Editing a minibinder against an Rrf2 family regulator

The target is an Rrf2 family transcriptional regulator from Bacillales, and the sequence used may be just one domain of it. The site brings together the end of an early helix and its following loop, a short central stretch, and the C-terminal helix. The binder is a 94-residue helical miniprotein. All structures and binding effects here come from computation, not measurement.

Target sequence: MGSNSHFTIALHILSRIEMEHDKSQPYISSELIARSVNTHAVFIRRILSALNKAGLVEVRRGGVNGGWILAKSAEDITLLDVYDAVEEKPLNGLHHSEPNRACPIGRGIQPALYKYYESAEAAFRHDLAKTTLATLVAETLEHAAKE

Starting binder: MSEEEIKKQAKFYKKKGKNLDEKERKRLLKLLKKFAERLNDPKVPSEVKELIRIAIIILIQAIETKEDAKEALEIFKKAGVRAYLFAALEKKAK

Co-folded model of the target and the binder:
Amino acid sequence: MGSNSHFTIALHILSRIEMEHDKSQPYISSELIARSVNTHAVFIRRILSALNKAGLVEVRRGGVNGGWILAKSAEDITLLDVYDAVEEKPLNGLHHSEPNRACPIGRGIQPALYKYYESAEAAFRHDLAKTTLATLVAETLEHAAKE
Amino acid sequence: MSEEEIKKQAKFYKKKGKNLDEKERKRLLKLLKKFAERLNDPKVPSEVKELIRIAIIILIQAIETKEDAKEALEIFKKAGVRAYLFAALEKKAK
């Protein structure tokens, strides 16, 4: 559970933006987001940049009227969209260097694993595609309301 | 409505759960309308709006019937509330 996943932080960022976003103050600063996540603003801005490149957020410059908003409705953003925007590598990695091919295990293990890793990755992606950011925010606030 | 009154209303419906009489159900819907309208009021401080958002989630949990859930959805449409509030209500309307 001690994951340093950019995915979890990205979901927190987007949820905070969605909750703050109303007609009177639609933009939220990276500093306010960083306080919610309880981390450094520089790290938050790096993740926001990745989300912006993926078309999930927009930035507006301009002091008190500047900040970040969602680029599309929270009901049109899946958890998978966020995962793809901020995670750099697949769930499971293969060896960094080629295994020893003089050993039958060494020459056979990666091709054998690829099929299983591909299947697991597909199932993971399918599951994340079922849930929207809007649903996640609603569930997050339901848990908060229980305290 | 003050921060303390918002908290009082939320606490009342949280404690009652789905044990509301007819008058309490009608008042719940009126309260949802008032809270939704205040989210769009620029004179309401951000801190109060945060409290109102949590209060709305609590009030939604107290909705008992699909009919009331659909009425609350219409209230939210008129007020122009955010998608996550619709998502919470849609669970109740099913």

The starting binder has no reliable predicted position on the target. It serves as the first running best, and each round edits whichever design holds that place.

1. It would seem that Y84->K leaves predicted affinity for the target lower. The edit trades an aromatic ring in binder helix 5 for a flexible, positively charged chain. Neither version docks convincingly, so contacts cannot explain the drop. Y84 stays.

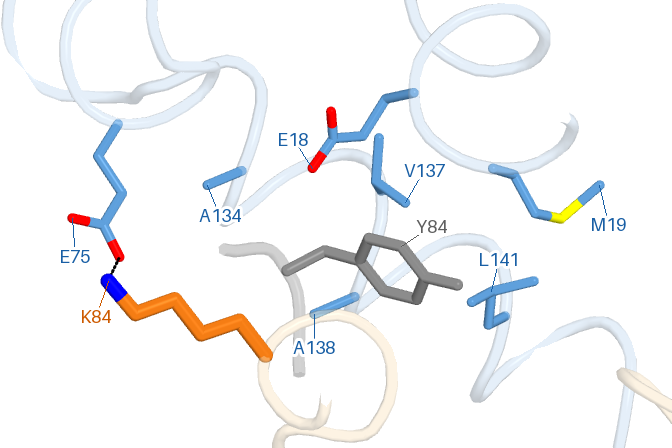
Y84->K with target E18, M19, A134, V137 and L141, showing the old side chain in gray, the new one in orange and target residues in blue. These views use one predicted model apiece and draw its polar contacts as dashes; the text follows the consensus of the predictions, so the two can differ.

2. E24->D + I54->M, when placed in the running best, favorably shifts predicted binding, and both edits carry forward. The binder now has a credible pose. M54, in helix 3, lies against target L141 and A145, while D24, in helix 2, makes no lasting contact. An unbranched, flexible methionine plausibly suits that nonpolar patch, but the edits arrive together, so neither can claim the gain alone.

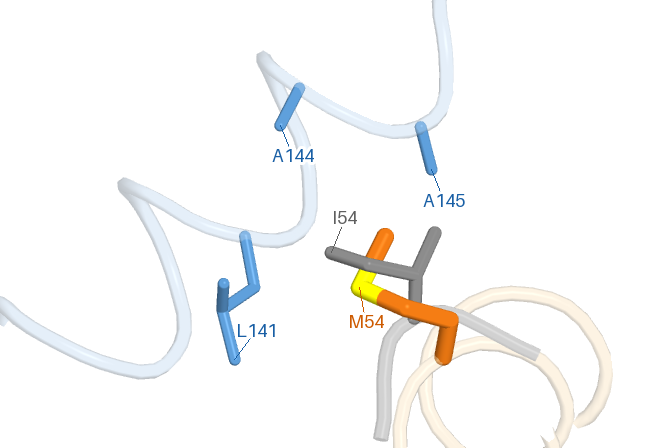
I54->M with target L141, A144 and A145.

3. The R82->I variant is predicted to engage the target less strongly than the running best does. R82, in the binder loop before helix 5, forms a salt bridge with target E18 and rests against H21. Isoleucine has neither the charge nor the reach, and the pose becomes uncertain, which suggests that this pairing helps locate the binder. R82 stays.

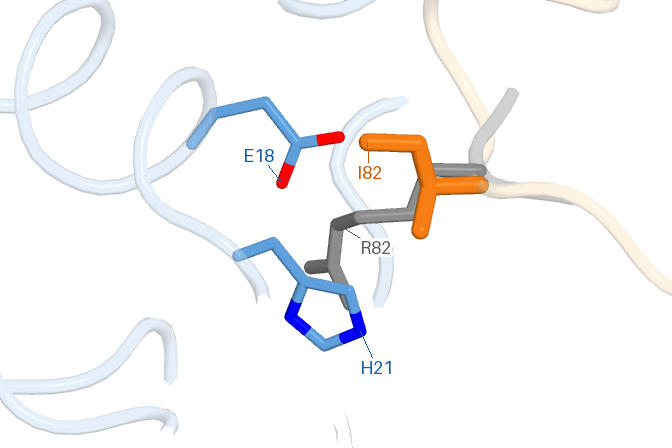
R82->I with target E18 and H21.

4. It would seem that Q61->D + A88->D leaves modelled affinity far lower. Binder Q61, in helix 3, lies against and hydrogen-bonds to target E142, while A88, in helix 5, just grazes A138 and E142. The variant has no dependable pose. Putting carboxylates beside a glutamate probably causes repulsion, although the blame cannot be divided between the edits. Both are dropped.

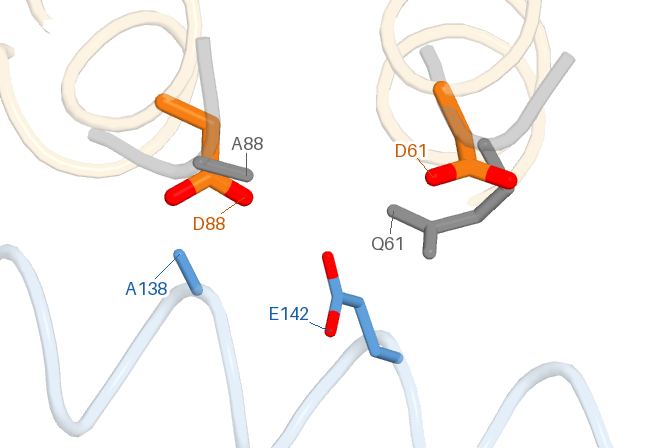
A88->D and Q61->D with target A138 and E142.

5. A88->Y, when placed in the running best, shifts predicted binding sharply for the worse. Alanine's light contact with target A138 and E142 might look like room to grow, yet with tyrosine the binder no longer docks reliably. The likely reading is that the helices approach too closely here to admit a ring. A88 stays.

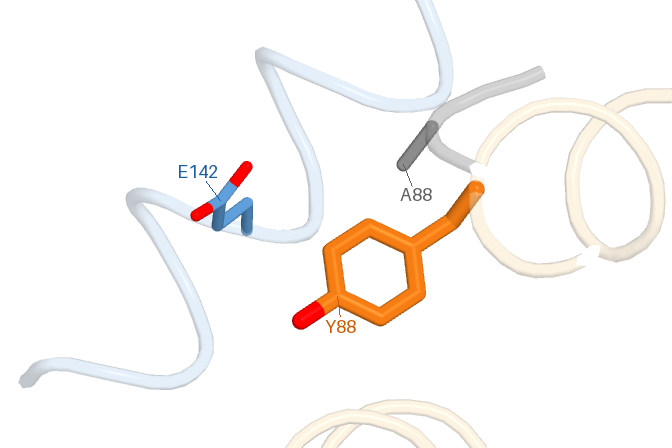
A88->Y with target E142.

6. The I57->H + Q61->N variant is expected to engage the target far less strongly than the running best does. The original residues sit one turn apart on binder helix 3, with I57 against target L141 and E142, and Q61 bonded to E142. Histidine is a more polar partner for leucine, and asparagine has less reach than glutamine. Either could account for the loss of a settled pose, and neither is kept.

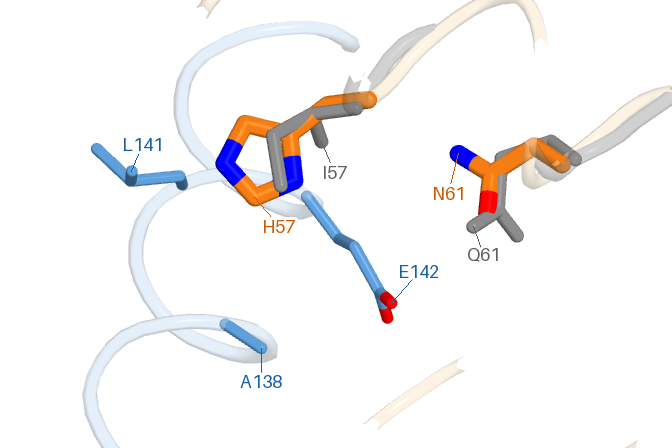
I57->H and Q61->N, overlaid on the earlier design's pose, with target A138, L141 and E142.

7. It would seem that A83->P leaves predicted affinity far higher, making this the new running best. At the start of binder helix 5, alanine touches target E75, whereas proline meets A74. Elsewhere, binder N40 comes to rest on target K23, and binder K49 gains contact and a salt bridge with target D22, though Q61 loses its hydrogen bond to E142. Proline is well tolerated at the start of a helix and restricts the backbone, so it may steady this segment and seat the whole binder better.

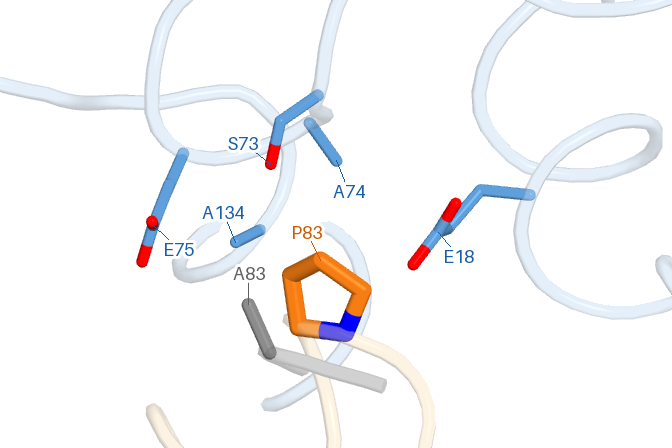
A83->P with target E18, S73, A74, E75 and A134.

8. Q61->M, when placed in the running best, favorably shifts computed binding and is kept. Binder Q61 by now only leans on target E142. Methionine holds that contact and extends to A145 and K146, although binder I58 slips off A145. A long nonpolar chain can cover both alanine and the hydrocarbon stems of charged residues, which probably serves better than an amide that has lost its hydrogen bond.

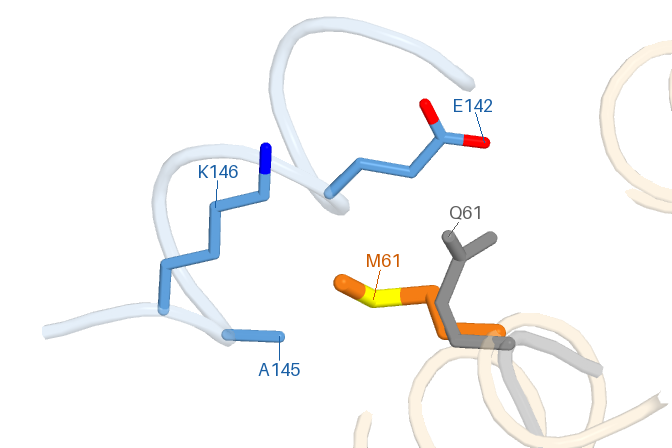
Q61->M with target E142, A145 and K146.

9. The A88->S variant is predicted to engage the target less strongly than the running best does. Serine adds a hydrogen bond to target E142, and binder I58 returns to A145, but binder K91 loses its salt bridge to that same glutamate. The new bond may come at the expense of a more useful one. Alanine stays, and the variants here suggest that position 88 is best left small and nonpolar.

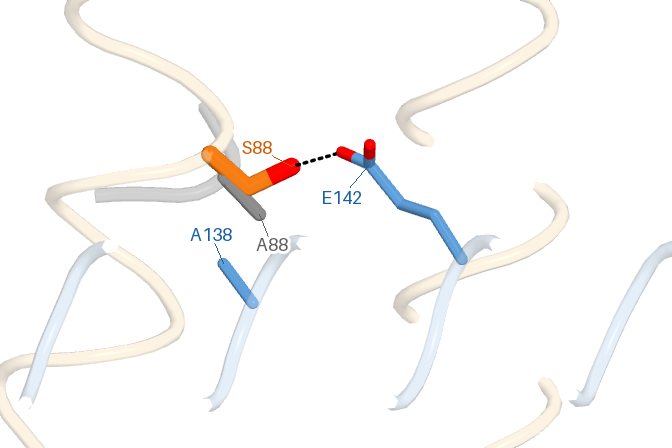
A88->S with target A138 and E142.

10. It would seem that E64->N leaves predicted affinity about where it was. This binder loop position makes no persistent contact with the target as either residue, so removing its charge has little to act on. The running best is unchanged.

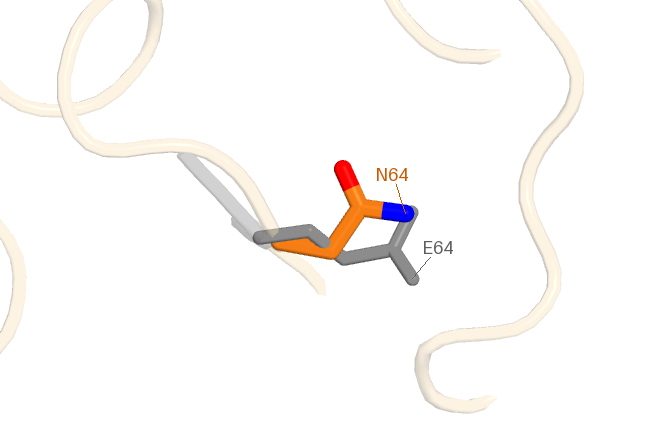
E64->N, with no target residue near enough to show.

11. N40->M, when placed in the running best, unfavorably shifts modelled binding. Both side chains, on binder helix 2, touch target K23. Binder R53 picks up target L141, but K49 no longer lies snugly against D22, and P83 leaves A74. The longer side chain may nudge the binder out of its seat, with costs well away from the edit. N40 stays.

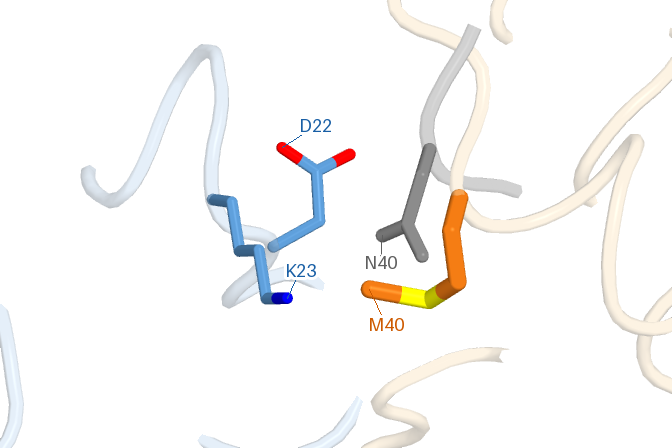
N40->M with target D22 and K23.

12. The K94->Q variant is expected to engage the target about as strongly as the running best does. This is the binder's last residue, and neither lysine nor glutamine holds onto the target, so the charge here seems unimportant. The edit is not kept.

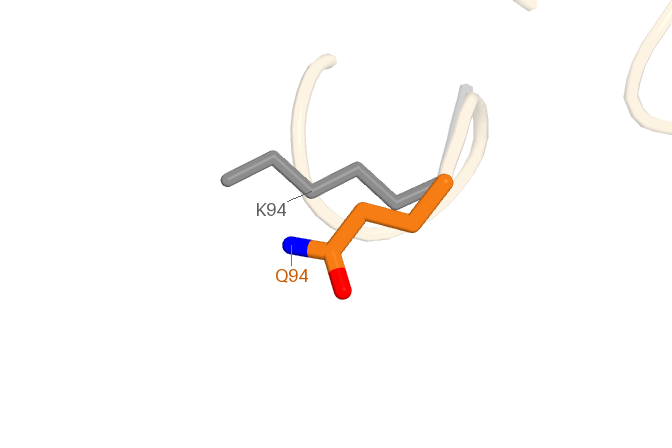
K94->Q, with no target residue in range to draw.

13. It would seem that P42->Y leaves computed affinity essentially unchanged. Proline, in the binder loop after helix 2, only brushes target S24, and the much larger tyrosine does no more. Extra bulk at this rim apparently finds nothing to fill. P42 stays.

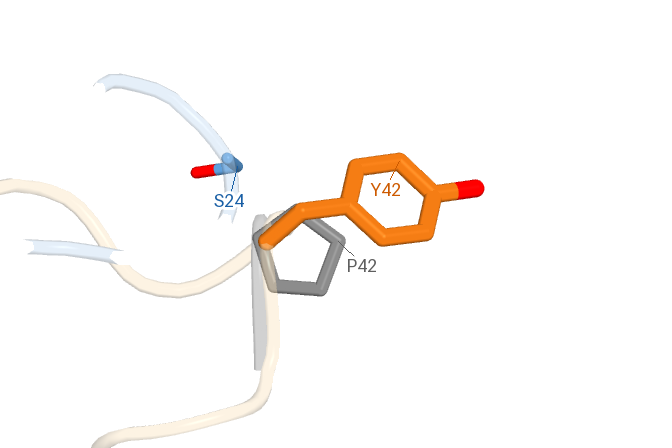
P42->Y with target S24.

14. L39->P, when placed in the running best, leaves predicted binding roughly where it was. Leucine, near the end of binder helix 2, has no stable target contact, while proline skims D22. Binder K14 also settles against target K146, N40 hydrogen-bonds to the backbone of K23, and P42 sits more firmly on S24. The contacts do not explain why these additions bring no benefit, and L39 is retained.

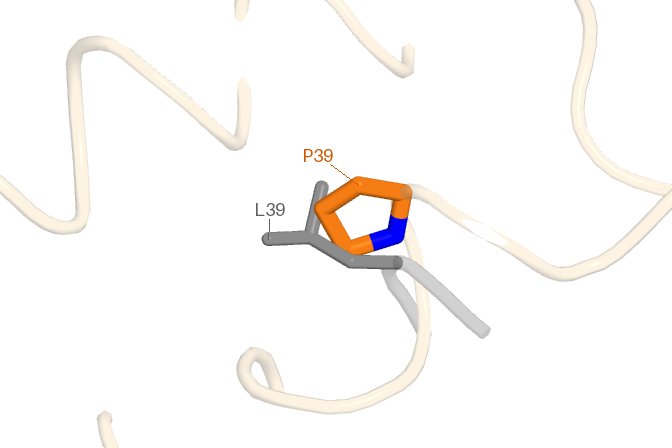
L39->P, with no target residue close enough to appear.

15. The K30->E + K70->R variant is predicted to engage the target about as strongly as the running best does. The edits reverse a charge on binder helix 2 and preserve one on helix 4, both away from the interface before and after. Binder I58 regains target A145, to no evident advantage. Neither edit carries forward.

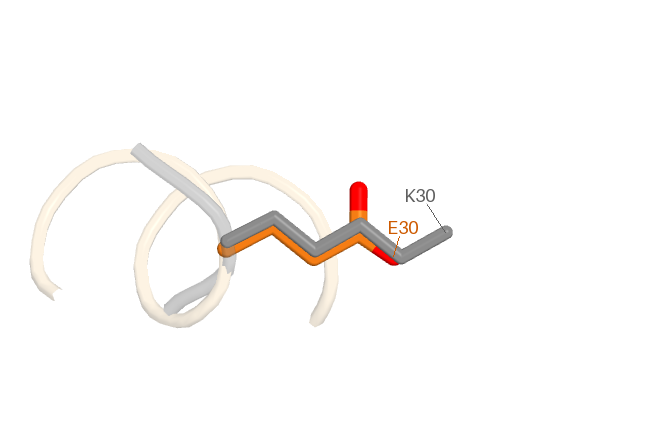
K30->E, with no target residue nearby to display.

16. It would seem that R82->Y leaves predicted affinity far lower. In the running best, binder R82 lies along target E18 and H21, making a salt bridge to the first and a hydrogen bond to the second. Tyrosine offers bulk and a hydroxyl but no positive charge, and the pose can no longer be trusted. Together with round 3, this points to a need for arginine's charge and geometry. R82 stays.

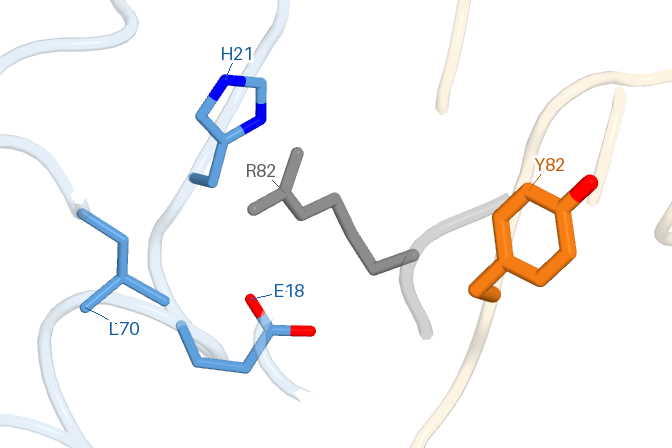
R82->Y, superimposed on the earlier design's pose, with target E18, H21 and L70.

17. M61->Q + K91->M, when placed in the running best, unfavorably shifts predicted binding. Binder Q61 keeps target E142 but gives up A145 and K146. On helix 5, M91 exchanges lysine's salt bridge to E142 for contact with A138 and E139, and binder P83 loses target A74. Round 8 already shows glutamine to be the poorer choice at 61, so the separate effect of K91->M is unknown. Both edits are dropped.

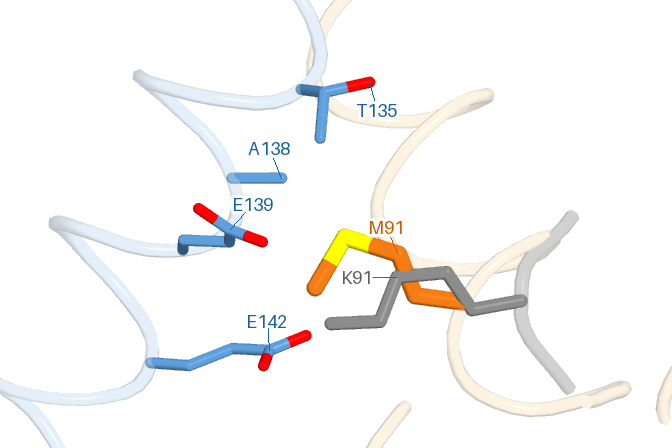
K91->M with target T135, A138, E139 and E142.

The best design overall is the one from round 8, carrying E24->D + I54->M + Q61->M + A83->P. It is predicted to bind far better than the start, and its modelled interface is confident.

Final binder: MSEEEIKKQAKFYKKKGKNLDEKDRKRLLKLLKKFAERLNDPKVPSEVKELIRMAIIILIMAIETKEDAKEALEIFKKAGVRPYLFAALEKKAK

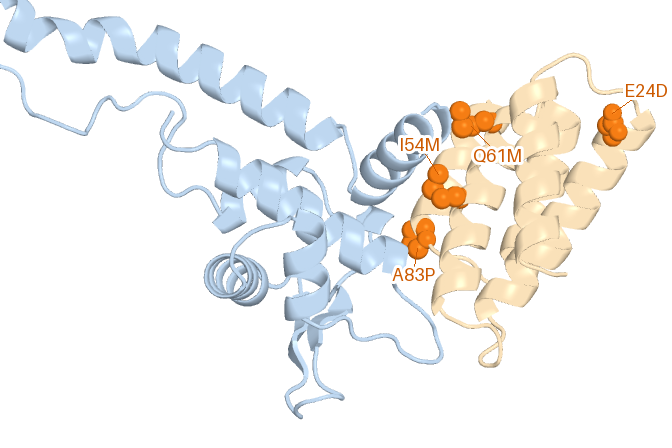
The final complex, with the target in pale blue, the binder in pale orange and the side chains that differ from the start as orange spheres.

For this target, the predictions favor nonpolar coverage of the C-terminal helix, flanked by positive charges. Binder M54, I57 and M61 cover the target from L141 to K146, with a long, uncharged side chain preferred at 61. Binder Y84 spans target M19, A134, V137 and L141 and hydrogen-bonds through its backbone to E18, which argues for a large aromatic there. Next to it, rigid P83 meets target A74, and small A87 meets A134.

Around that core, the models pair binder R82 with target E18, K49 with D22, R53 with E20, and K91 with E142, while binder K14 bonds to the backbone of target A145. Of these, only R82 is tested by itself, and both replacements lower predicted binding.

The predictions discourage bulk or polarity at binder position 88, methionine in place of N40, and, on the evidence of paired edits, acidic or shorter polar residues facing target L141 and E142. The edits tried at binder positions 30, 39, 42, 64, 70 and 94 make little difference, and an added contact is not in itself a sign of better predicted binding.